Biochemist: The target is the phosphatase-like domain-containing beta-lactamase hydrolase-like protein, possibly just one domain of it: MDIRKINDRVSVSGQILPSDIETIKQAGFVSIINNRPDGEAPDQPAGAEIAAAAKAAGLGYYEIPMGREGVTPDMVAATRAALEESQGPVFAFCRSGTRSTTLWALSQAGTDSSDEIIDSAARAGYDMSHLAAHLDKPIS

The starting design is an 83-residue minibinder: QLFKNGIIVVRQKLPDGRTETTYLAKDKKTGRLYARADYNDRPNSIFVFMPIGGQDINYKDVDLDSMSEEELIKLADEVYDAV

This is the structural model for those sequences.
Amino acid sequence: MDIRKINDRVSVSGQILPSDIETIKQAGFVSIINNRPDGEAPDQPAGAEIAAAAKAAGLGYYEIPMGREGVTPDMVAATRAALEESQGPVFAFCRSGTRSTTLWALSQAGTDSSDEIIDSAARAGYDMSHLAAHLDKPIS
Amino acid sequence: QLFKNGIIVVRQKLPDGRTETTYLAKDKKTGRLYARADYNDRPNSIFVFMPIGGQDINYKDVDLDSMSEEELIKLADEVYDAV
């Protein structure tokens, strides 16, 4: 598991296992956001198994799946709400971390500048420069 | 704009009966490939391209305009597997 820190509030990763939840908790995260729809790969853990492990560890758990259809305003609003509800650092994952970073970035539009958002993502290893126009004009 | 003259559109029918329209675009300067999908039952999606993961993969020398529809569908599936 490779935790990619965007900033003090959010880190992202590729796919995790239910057994990774204890490591995530010990790293100080208080919530998990699952951005990966079930059934994308035959070896993919069911989201329900990760949810059960997160809840058993006392972590907040949010499902905000983003598939091939792209981003919706509801996904952005749900991401923003999850971040606002969480009383500490949040861990988000999908297959590679790219979708999680995208939803985080769009959720920050209007709060932070596009340059700050893109720079924060780049430090975590994710190029979000193609989002610049969207980040200047908040979706919701 | 990242995608002035490079957007390729591929349509395929899924096993569940939906039609998937896939948009593929390449940034010719960087060689990065971007994709999104649209579905006939969800027309109000926000149009946001998703980059492929990994900086070790380079599509700079790939000419999307020369690829068959079957090759483009396979490439689109690989892009979605990367994000």

What does the site look like?

Structural biologist: Its helices carry nonpolar residues such as L106 and L131 alongside T98, R99, T102, H130 and H134. Loops supply R68, E69, V71, T72, R95, S96 and D127. Every structure and every effect on binding here is a computed prediction, not a measurement.

Biochemist: The first trial is E20->W, in the binder's third strand. What happens?

Structural biologist: The starting design has no reliable placement on the target, so E20 has no assignable partners. The replacement ranks worse and is dropped. Its placement is also uncertain, leaving no contacts to explain why.

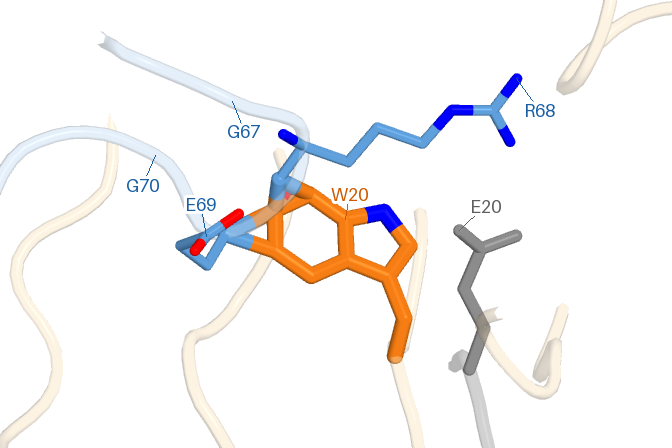
E20->W, with the old side chain in gray, the new one in orange, and target G67, R68, E69 and G70 in blue. These views use one predicted model apiece and draw its polar contacts as dashes; the discussion ignores those that don't recur across predictions.

Biochemist: What about F49->L, in a binder loop?

Structural biologist: F49 likewise has no contacts to trust. Computed binding hardly moves, and the parent sequence stays. With the smaller leucine, the binder still finds no settled position.

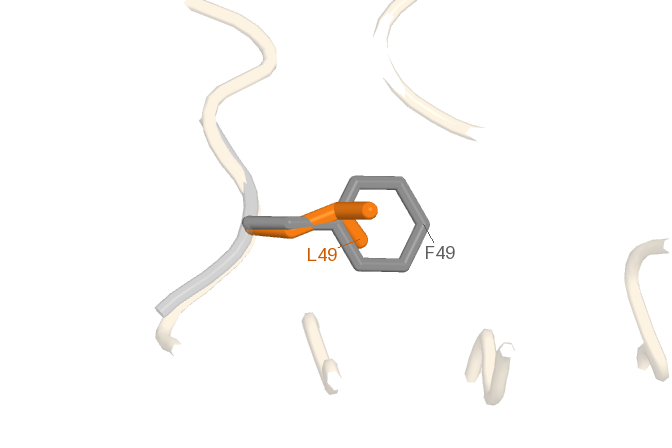
F49->L, with no target residue near enough to draw.

Biochemist: And Y80->F, in the binder's helix?

Structural biologist: Y80 has no defined partner either. Computed binding goes up, and this becomes the parent sequence. F80 rests against target R68. Aromatic rings can lie along arginine side chains, and removing the hydroxyl may make that fit easier.

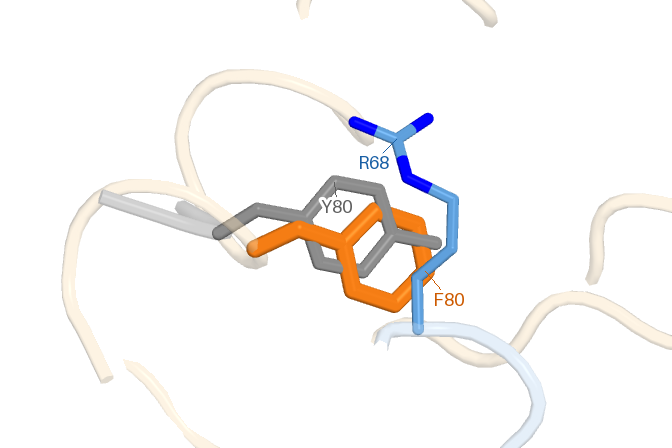
Y80->F beside target R68.

Biochemist: How does T22->I fare, in the third strand?

Structural biologist: T22 makes no consistent contact with the target. The variant ranks better and is carried forward. I22 has no steady partner either, but target R68 gains a salt bridge with binder E20 and a hydrogen bond with binder Y39, while losing a backbone hydrogen bond with binder A37. Isoleucine suits strands, so it may help indirectly by steadying the sheet.

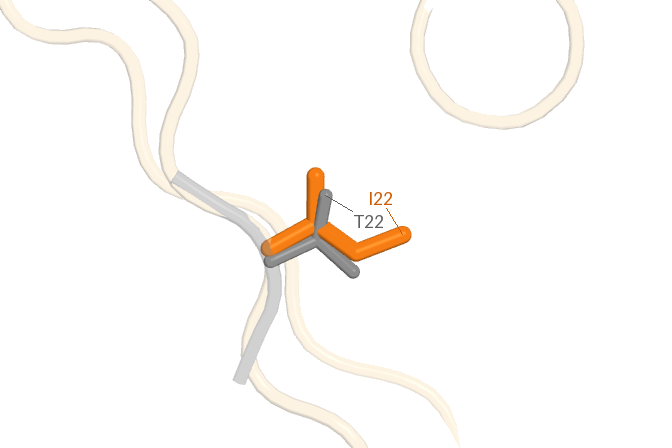
T22->I, with no target residue within drawing range.

Biochemist: What does the loop replacement F47->K do?

Structural biologist: F47 hydrogen-bonds to target H134 through its backbone. Computed binding goes up, so lysine joins the parent sequence. The backbone bond persists, while binder Y39 stops packing against target R68. These contacts don't explain the gain, though lysine may suit an exposed position better than a greasy ring.

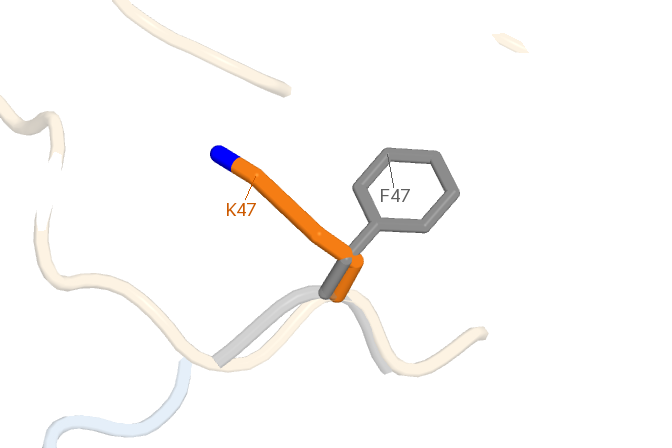
F47->K, with no target residue close enough to show.

Biochemist: What comes of F80->E in the helix?

Structural biologist: F80 lies against target R68. This variant ranks far worse, and phenylalanine stays. Glutamate could in principle pair with arginine, yet the binder no longer has a dependable placement. An opposite charge apparently cannot substitute for the ring's packing surface.

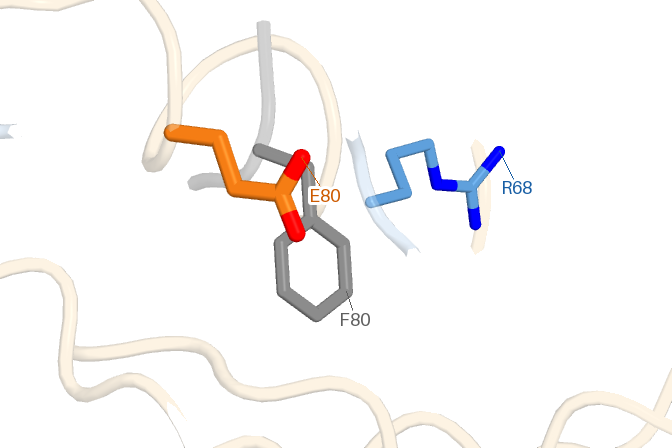
F80->E beside target R68.

Biochemist: And E20->D, in the third strand?

Structural biologist: In the parent sequence, E20 forms a salt bridge with target R68. Computed binding goes down sharply, so glutamate is kept. D20 has no stable target contact. It carries the same charge but is one methylene shorter, probably too short to hold the arginine.

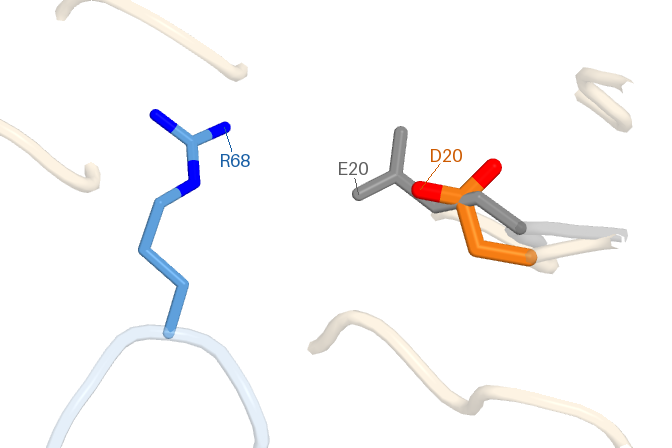
E20->D with target R68.

Biochemist: How about N44->E, in a binder loop?

Structural biologist: N44 only grazes target T72 and P73. The replacement ranks better and enters the parent sequence. E44 packs against T72. Elsewhere, binder R32 gains packing with target D127, and binder M50 loses it with target R99. The longer side chain may reach T72 more fully, and no new salt bridge is involved.

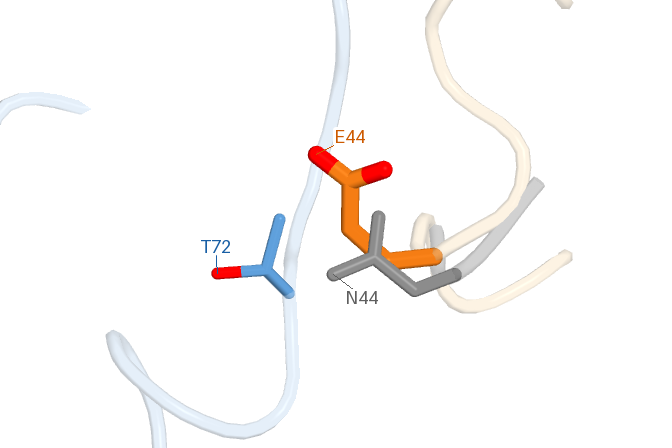
N44->E next to target T72.

Biochemist: What happens with F80->Y in this background?

Structural biologist: F80 leans on target R68. Restoring tyrosine ranks far worse, and it is rejected. The ring still meets R68, but binder R32 loses its hydrogen bond to the backbone of target D127, and binder M50 trades target T102 for R99. The hydroxyl may be awkward to accommodate and shift the interface, consistent with the earlier preference for phenylalanine.

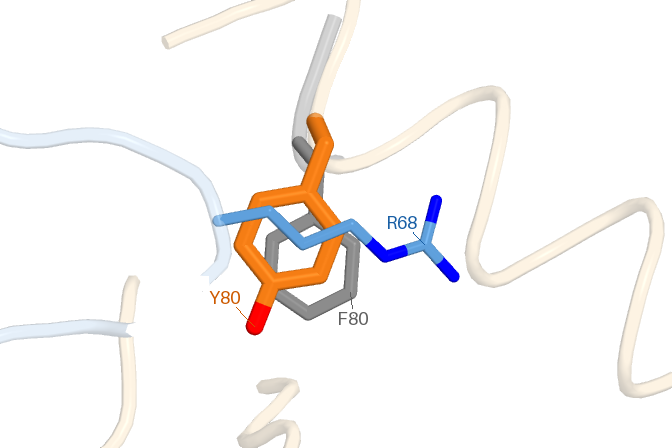
F80->Y alongside target R68.

Biochemist: And V83->M, at the binder's C terminus?

Structural biologist: V83 packs against target T98 and R99, while its backbone hydrogen-bonds to S96 and R99. Computed binding goes down, and valine remains. M83 touches target G67 and keeps its R99 contacts, but loses S96 and T98. Binder M50 and R42 gain packing, while R32 loses some. The longer side chain probably pulls the terminus out of its seat.

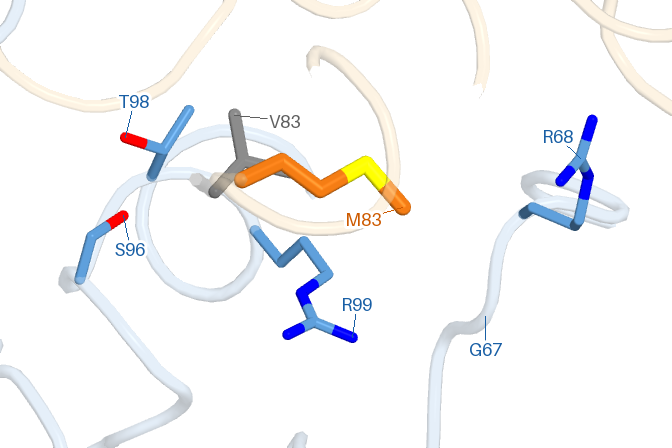
V83->M among target G67, R68, S96, T98 and R99.

Biochemist: What does F80->W give?

Structural biologist: F80's partner is again target R68. Tryptophan ranks worse and is set aside. W80 still covers R68, but binder R32 loses its packing and backbone-directed hydrogen bond with target D127, and binder M50 leaves target T102. A bulkier ring seems to preserve the local contact at the expense of others.

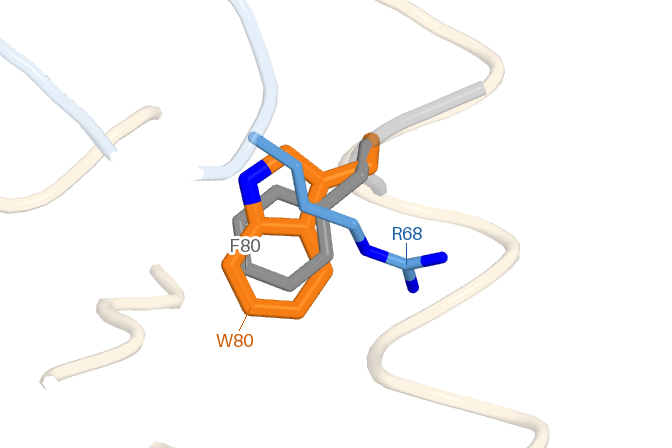
F80->W with target R68.

Biochemist: How does E44->T compare?

Structural biologist: E44 sits against target T72. Computed binding goes down a long way, leaving the parent sequence unchanged. T44 merely brushes target V71 and T72. The binder also loses R42's salt bridge with target E69, V48's packing with target L106, and R32's hydrogen bond to the target D127 backbone. Like asparagine, threonine may be too short to brace this loop.

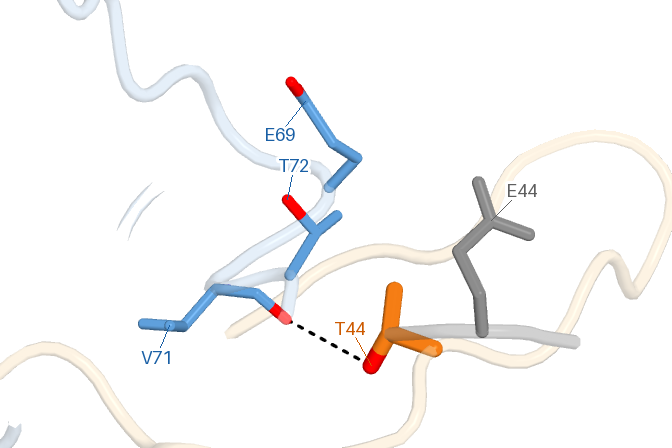
E44->T near target E69, V71 and T72.

Biochemist: What about A82->W, at the end of the helix?

Structural biologist: A82 uses its backbone to hydrogen-bond with target R95. The trial ranks worse, so alanine is retained. W82 packs against R95, its backbone bond moves to target S96, and binder M50 picks up target R99. The added packing may not repay the rearrangement that such a large ring requires.

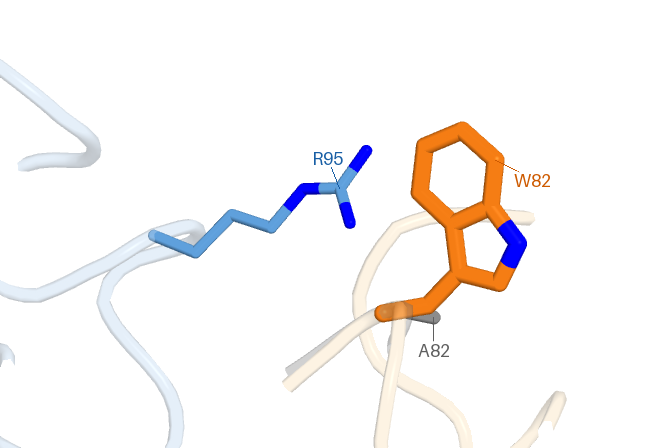
A82->W beside target R95.

Biochemist: And D77->N, also in the helix?

Structural biologist: D77 makes a salt bridge with target R68. With asparagine, computed binding goes down, and the replacement is discarded. N77 keeps a hydrogen bond to R68, while binder V48 loses contact with target L106. The two side chains are similar in size, so the missing charge is the likely cause.

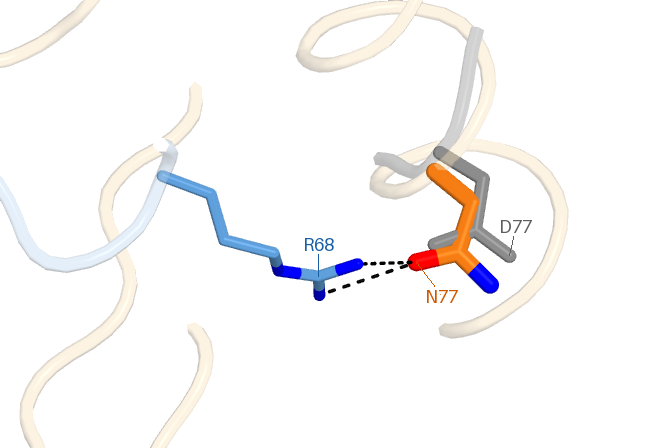
D77->N next to target R68.

Biochemist: What is the effect of A82->V?

Structural biologist: A82 has that backbone bond to target R95. Valine ranks far worse and is not kept. V82 only skims target R95 and S96, and neighboring binder V83 loses its packing with target T98, although binder R42 and M50 gain contacts. Valine branches close to the backbone, which may distort the helix end and could explain why it costs more than tryptophan.

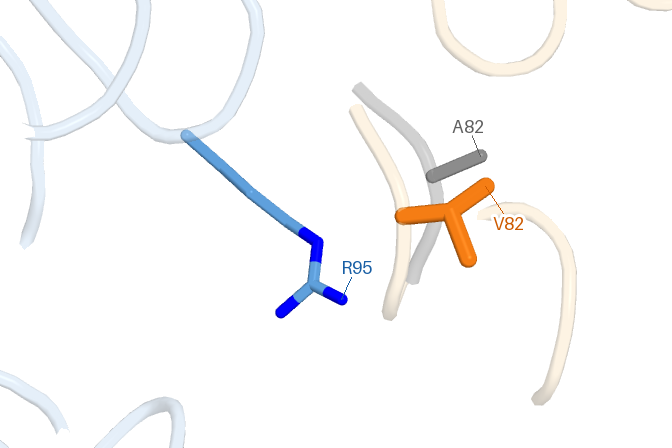
A82->V with target R95.

Biochemist: How does V83->H do?

Structural biologist: V83 nestles against target T98 and R99, with backbone bonds to S96 and R99. Computed binding goes down, so the parent sequence stands. H83 keeps the packing and the S96 bonds but exchanges the R99 hydrogen bond for one with the R95 backbone. Binder M50 gains target R99, while binder R32 loses packing and a hydrogen bond with target D127. As with methionine, extra bulk may disturb contacts farther away.

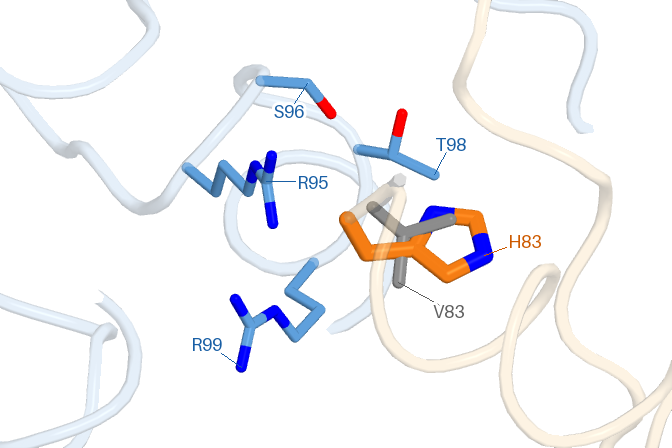
V83->H among target R95, S96, T98 and R99.

Biochemist: Which design is best overall?

Structural biologist: The one carrying Y80->F, T22->I, F47->K and N44->E. It ranks far better than the start, and its interface is predicted with confidence. Its sequence is: QLFKNGIIVVRQKLPDGRTETIYLAKDKKTGRLYARADYNDRPESIKVFMPIGGQDINYKDVDLDSMSEEELIKLADEVFDAV

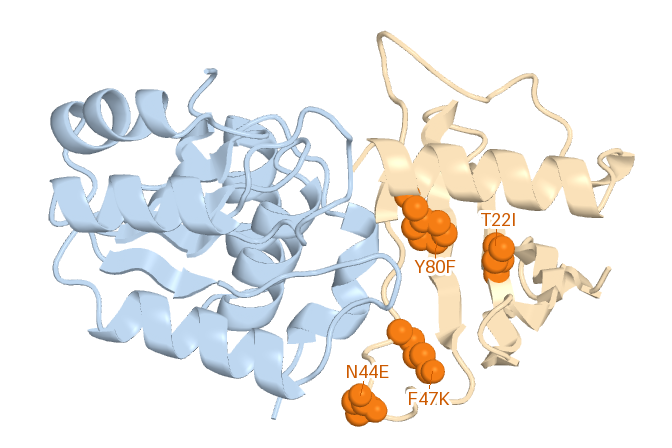
The whole final complex, with the target in pale blue, the binder in pale orange, and side chains that differ from the start as orange spheres.

Biochemist: So what does this target want from a binder?

Structural biologist: The predictions favor surrounding target R68 with a plain phenyl ring at binder position 80 and two acids, a long glutamate at 20 and an aspartate at 77. They favor glutamate at 44 against target T72, and a compact A82 and V83 whose backbone bonds to target R95, S96 and R99. Isoleucine at 22 and lysine at 47 also help, apparently indirectly.

The modelled interface includes other contacts that no replacement tests directly. Binder R18 and R42 pair with target E69, and binder R32 with target D127. Binder I46, V48, M50 and P51 provide nonpolar packing against target residues including V71, L106, T102 and H130.

The predictions disfavor a hydroxyl, a larger ring or an acid at 80, shorter side chains at 20 and 44, a neutral amide at 77, and added bulk at 82 and 83. Even conservative replacements can cost a great deal of computed binding, and keeping a local contact does not guarantee that the rest of the interface holds.